The target is 50S ribosomal protein L9 from Pseudomonas, possibly a single domain of it.

Target sequence: DSRAAQLAELEVTITATAGDEGKLFGSIGTHDIADALTASGVEVQKSEVRLPNGTIRNVGEFDVAVHLHAEVEATVRVVVVAA

Starting nanobody, the binder (numbered sequentially): QVKLEESGGGSVQAGGSLRLSCAASGHISRIISWGWFRQVPGKEREGVARIDVRDGDTWYADSVRDRFTISQDNAKNTVYLQMNSLKLEDTAIYYCTLDLEFDSDGSGGVIVWGQGTQVTVSS

A model of the two together, with the target as the first chain:
Amino acid sequence: DSRAAQLAELEVTITATAGDEGKLFGSIGTHDIADALTASGVEVQKSEVRLPNGTIRNVGEFDVAVHLHAEVEATVRVVVVAA
Amino acid sequence: QVKLEESGGGSVQAGGSLRLSCAASGHISRIISWGWFRQVPGKEREGVARIDVRDGDTWYADSVRDRFTISQDNAKNTVYLQMNSLKLEDTAIYYCTLDLEFDSDGSGGVIVWGQGTQVTVSS
Repeated sequence: DSRAAQLAELEVTITATAGDEGKLFGSIGTHDIADALTASGVEVQKSEVRLPNGTIRNVGEFDVAVHLHAEVEATVRVVVVAA
Repeated sequence: QVKLEESGGGSVQAGGSLRLSCAASGHISRIISWGWFRQVPGKEREGVARIDVRDGDTWYADSVRDRFTISQDNAKNTVYLQMNSLKLEDTAIYYCTLDLEFDSDGSGGVIVWGQGTQVTVSS
């Protein structure tokens, strides 16, 4: 409940190594996003993060759904930048 | 569970070649991409090469471009790294990685890592 409110206003930045045209070498998966959210102060497990189109493979800005439980979902802005 | 098994590492003189292989086994959903990373102890892990399974697109670190080639055999769930013109600075532990469309809990975005294989280049 309170996590949903915190996540709704949250933007996290993940730095990753990128190659040509912003393509990542190391892909950003649910574990990476959960770790970034937890480090920002909102504890999130990887099983709560949803990436229905698979891992994030480019730099950019992504809206990521977090399922806290069956009836509670938040959307967080994830910004992936090149190191 | 998906398991990655690297092979082909070892010692080689500078200027030589090695070919690394990495085979995936277990319950494998749709594979999205494969990659290779390397790590020198005490340093951060660095990306080496990646291949997108759908379109075959590849990209490489500048330090290995034109010397290393990533390739895939999707029928065997295997990725390869052909390493030519090896240099002393290529000495590292090499890890393969695999992106799968879904994990066992359905959340998506699954990244699997191998245990690593040592490559040592000597003069």

All structures and binding effects described here are computed predictions, not measurements.

Problem: Trial 1 gives the starting binder D99→P, S107→A and G109→I, all in CDR3. How does it fare?

Solution: It ranks lower. In the baseline, D99 hydrogen-bonds to target S27 and T55, G109 shares a backbone hydrogen bond with target T30, and S107 only grazes the surface. The variant cannot be placed reliably. Proline lacks aspartate's hydrogen-bonding side chain, though any of the substitutions could be responsible.

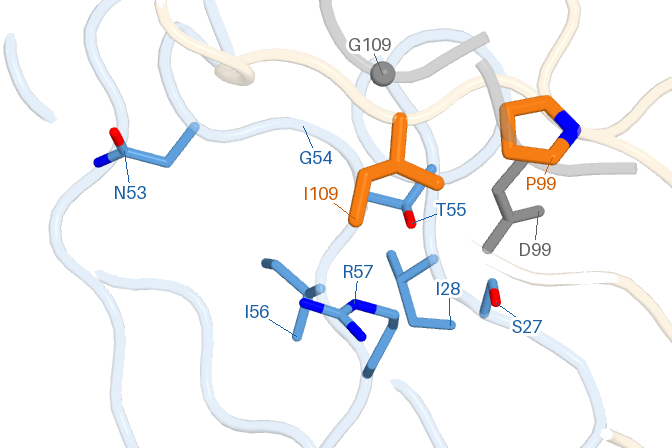
G109→I and D99→P on the baseline pose near target S27 and T55, with old side chains gray, new ones orange and target residues blue. Here and below, any dashes link polar atoms that lie close in one sampled model; the discussion ignores those that don't recur across predictions.

Problem: What follows in trial 2 from S33→Y in CDR1 together with G109→R?

Solution: The pair is predicted to diminish binding. Binder S33 only brushes target R57, while G109 lies against the helix at target T30. The added bulk may fit poorly, but no dependable pose emerges to show it.

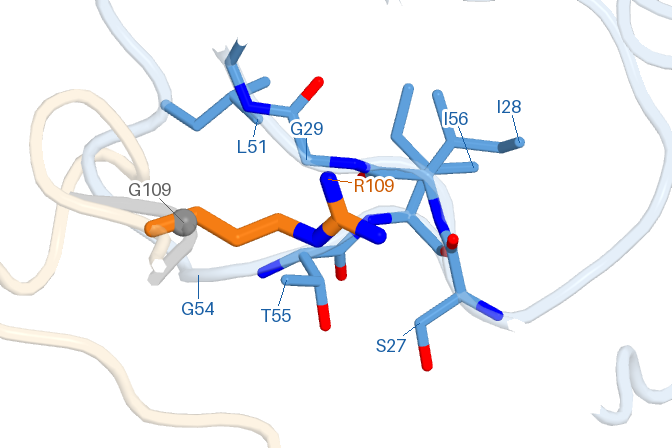
G109→R on the baseline pose, near target G29, T30 and T55.

Problem: Trial 3 tries S107→G and G109→A. What do these small changes do?

Solution: The design ranks lower, with uncertain placement. Binder S107 has little contact to lose, and alanine can still make backbone hydrogen bonds. An altered loop shape is one possible cause.

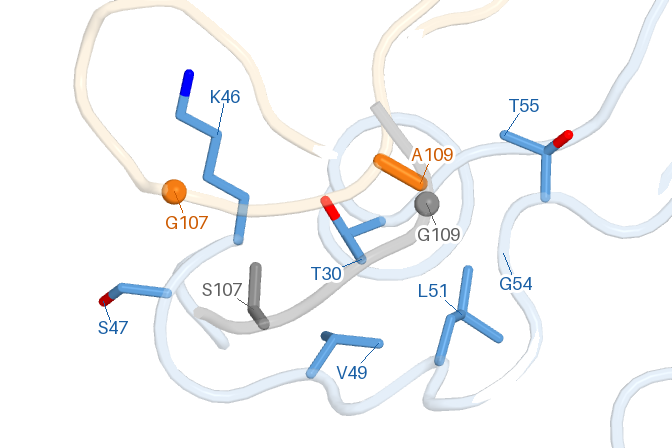
G109→A and S107→G beside target T30, K46 and L51.

Problem: What happens when trial 4 neutralizes CDR3 aspartates with D99→N and D105→N?

Solution: The substitutions are predicted to diminish binding, and the pose is unresolved. Binder D105 only skims target K46 and S47. Asparagine at 99 may accept hydrogen bonds from target S27 and T55 less well than aspartate does.

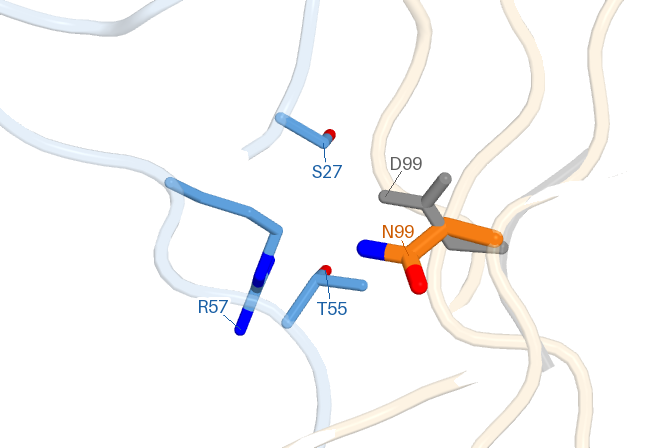
D99→N on the baseline pose, with target S27, T55 and R57.

Problem: Trial 5 combines D57→S in CDR2 with G108→L in CDR3. Where does it rank?

Solution: It ranks lower, without a trustworthy pose. Serine cannot keep binder D57's salt bridge to target K23, and leucine adds nonpolar bulk where G108 hardly meets target T30 and L51. Either could matter.

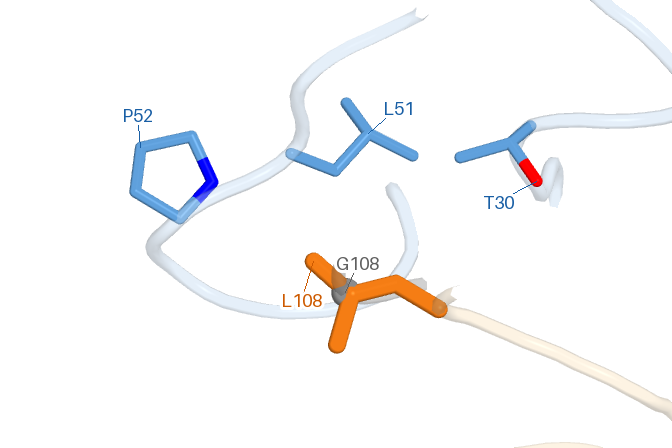
G108→L beside target T30, L51 and P52.

Problem: How does trial 6 fare with I32→V in CDR1, plus D99→Y and G109→Y?

Solution: It ranks about level, so the baseline stays. The binder sits differently: V32 rests against target G26, Y99 against target F25 and G26, and Y109 against target S27. This packing may offset the hydrogen bonds that D99 and G109 supplied.

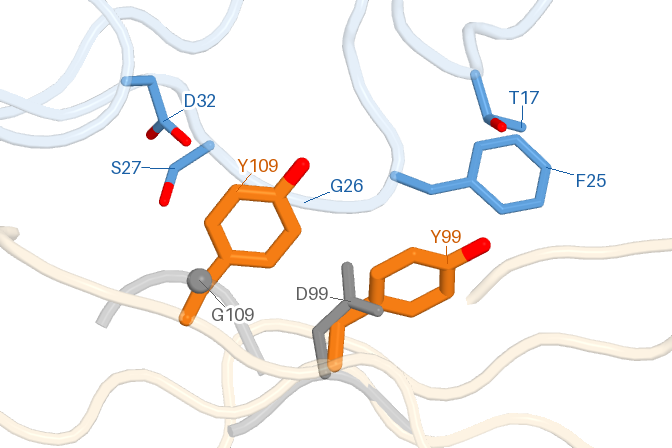
G109→Y and D99→Y near target F25, G26 and S27, with the old binder laid onto the new pose.

Problem: Trial 7 introduces charges with S33→D and W59→K. What is the result?

Solution: They are predicted to diminish binding, leaving the pose in doubt. Binder W59, in CDR2, lies against target K23 and F25 and hydrogen-bonds to the backbone of target L24. Lysine plausibly covers that patch poorly and repels K23, although D33's role is unknown.

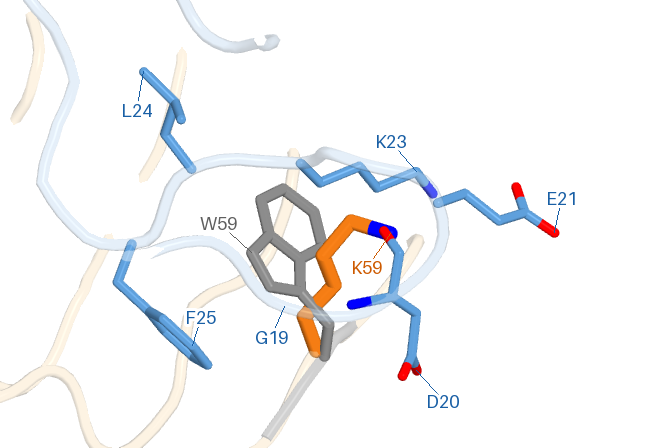
W59→K on the baseline pose, by target K23, L24 and F25.

Problem: What about trial 8, with D52→T and D57→G in CDR2, plus G109→R?

Solution: It ranks far lower and has no reliable placement. Binder D57's salt bridge to target K23 goes, as does D52's negative charge near target R57. Removing acids while adding arginine may suit these basic residues badly.

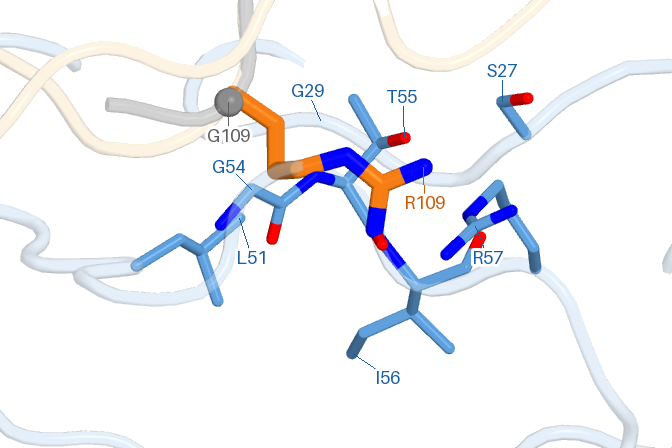
G109→R on the baseline pose, near target S27, T55 and R57.

Problem: Trial 9 makes only S107→N. Does it matter?

Solution: This substitution is predicted to diminish binding. Binder S107 makes only glancing contact with target T30, K46 and their neighbors, and the variant's pose is uncertain, so the contacts offer no explanation.

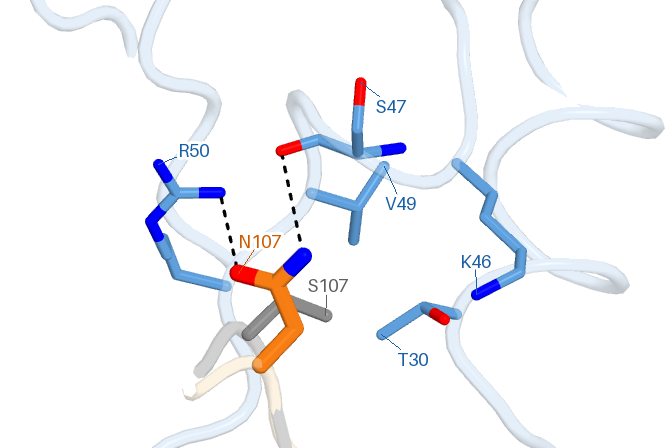
S107→N beside target T30, K46 and S47.

Problem: Trial 10 pairs R50→W in CDR2 with G109→R. How does it compare?

Solution: It ranks lower, with no settled pose. Binder R50 both leans on target F25 and hydrogen-bonds to its backbone. Tryptophan could preserve the packing but perhaps not the bond, and R109 confounds the comparison.

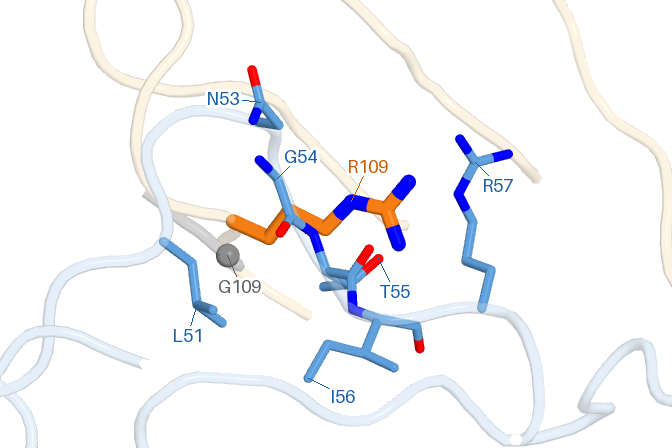
G109→R on the baseline pose, near target L51, G54 and T55.

Problem: What does R50→W do alone, in trial 11?

Solution: It is predicted to diminish binding, and the binder cannot be placed with confidence. In this baseline, aromatic bulk apparently does not replace arginine's contacts with target F25.

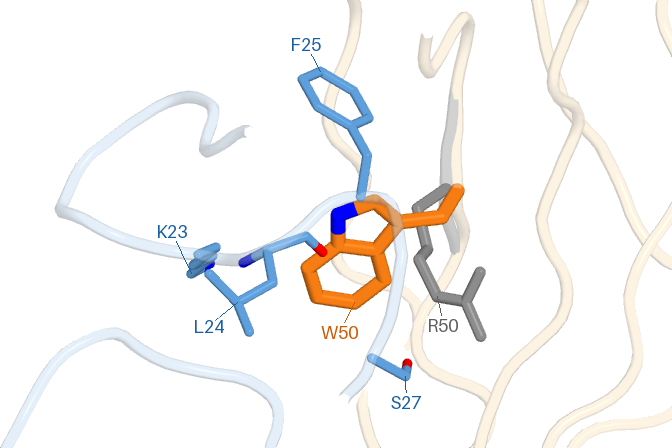
R50→W on the baseline pose, near target L24 and F25.

Problem: Trial 12 makes G108→D and I111→M in CDR3. What changes?

Solution: The pair is predicted to boost binding and becomes the baseline. The pose shifts. Where glycine scarcely made contact, D108 packs against target G29 and H31, hydrogen-bonds to target T30 and H31, and forms a salt bridge with target K46, despite the like charge of target D32 nearby.

M111 gives up isoleucine's packing on target S27, I28, G29 and T55, and binder D99 leaves T55. Binder W59 and Y60 reach target D20, although binder D62 also nears that acid. D108's polar network probably drives the gain, but it is not tested alone.

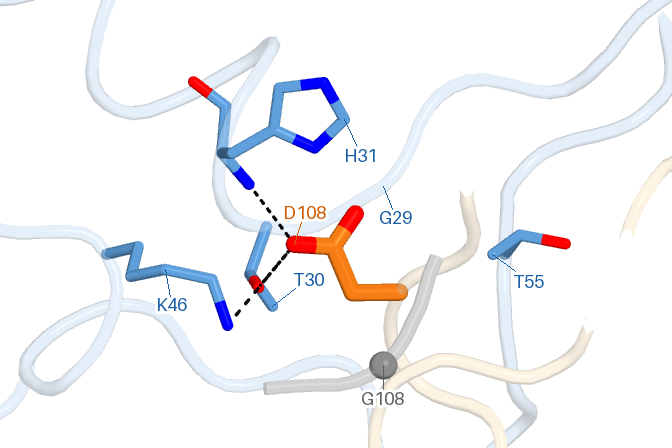
G108→D with target T30, H31 and K46, the old binder laid onto the new pose.

Problem: What does G109→N do to this baseline in trial 13?

Solution: It ranks far higher and is carried forward. After the shift, binder G109 only grazes target H31 and T55. Asparagine hydrogen-bonds to target S27 and the backbones of target S27 and G29, and rests on T55. Its compact amide seems well matched to this loop's exposed polar groups. Binder D99 also gains contact with target G26 and the S27 backbone, while binder R50 loses its hydrogen bond to target F25.

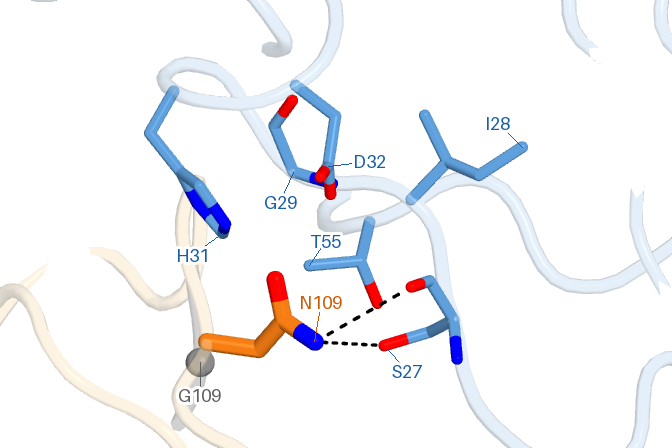
G109→N among target S27, G29 and T55.

Problem: Trial 14 applies R50→L, D99→N and D108→T. How does it rank?

Solution: It ranks far lower, with no dependable pose. Threonine cannot keep binder D108's salt bridge to target K46, asparagine may weaken D99's bonds to target S27, and leucine alters the packing on target F25. Their shares cannot be separated.

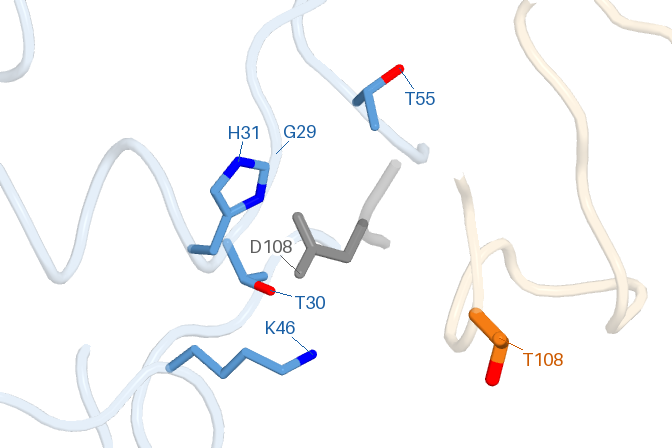
D108→T on the baseline pose, by target T30, H31 and K46.

Problem: What comes of R50→K, D99→T and G106→H in trial 15?

Solution: They are predicted to diminish binding sharply, and placement is unclear. Lysine keeps the charge beside target F25, but threonine may not reproduce binder D99's bonds to target S27. Histidine could also disturb binder G106's backbone hydrogen bond with target T55.

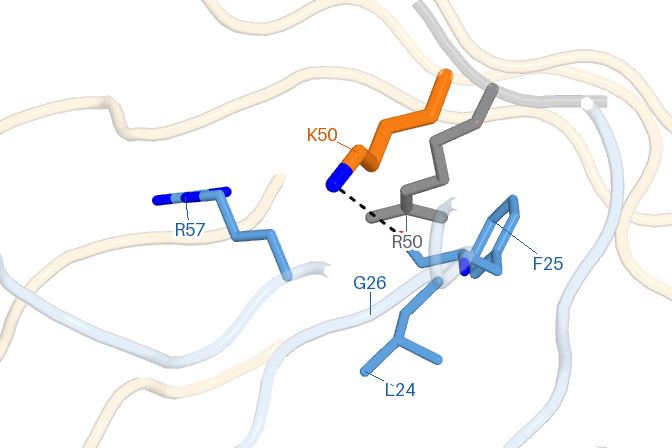
R50→K near target F25, G26 and R57.

Problem: Trial 16 combines R50→W and W59→L with F102→D in CDR3. What is the outcome?

Solution: The design ranks higher and becomes the baseline. W50 packs against target G26 as well as F25. L59 loses tryptophan's backbone hydrogen bonds but lies against target G19, D20, K23 and F25. D102 forms a salt bridge with target K46, which phenylalanine hardly reached, while binder D103 loses its own. Binder F37 gains contact with target T17, and binder Y60 lets go of target D20.

R50→W ranks lower in trial 11, so context seems to matter. Here arginine's hydrogen bond is already gone, and the smaller L59 may leave room for tryptophan. No substitution earns the credit alone.

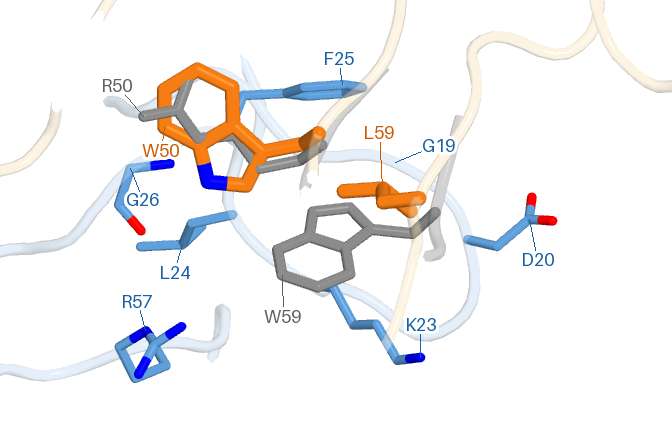
W59→L and R50→W against target K23, F25 and G26.

The best design carries R50→W, W59→L, F102→D, G108→D, G109→N and I111→M. It ranks far higher than the start, with a confidently predicted interface.

Final sequence: QVKLEESGGGSVQAGGSLRLSCAASGHISRIISWGWFRQVPGKEREGVAWIDVRDGDTLYADSVRDRFTISQDNAKNTVYLQMNSLKLEDTAIYYCTLDLEDDSDGSDNVMVWGQGTQVTVSS

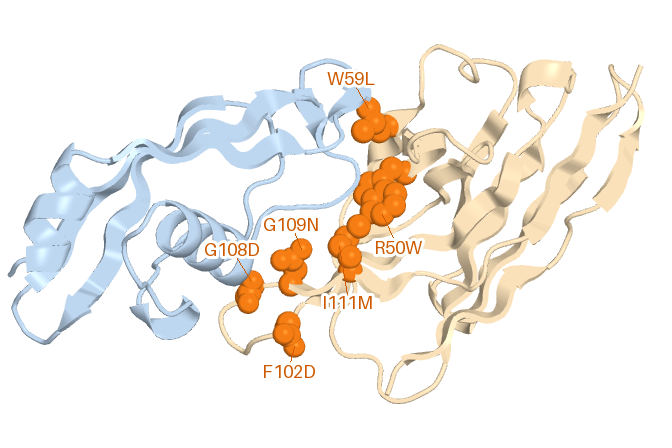
The final complex, with the target pale blue, the binder pale orange and changed side chains as orange spheres.

The predictions favor a binder that covers target F25 and its neighbors with hydrophobic side chains, here F37, W50 and L59. Along target S27 to H31, they favor compact hydrogen-bonding residues: aspartate at binder 99 and 108 and, in the shifted pose, asparagine at 109, the clearest single gain. Binder G106 and S107 add backbone bonds to target T55 and T30. Complementary charges complete the interface, with binder D102 and D108 meeting target K46, binder D57 meeting target K23, binder D52 meeting target R57, and binder R65 meeting target D20.

The predictions generally disfavor removing the acids at binder 57, 99 and 108, placing lysine at 59 or arginine at 109, and replacing S107. Most of those warnings come from combined substitutions with uncertain poses, and a substitution that ranks lower in one setting may suit another.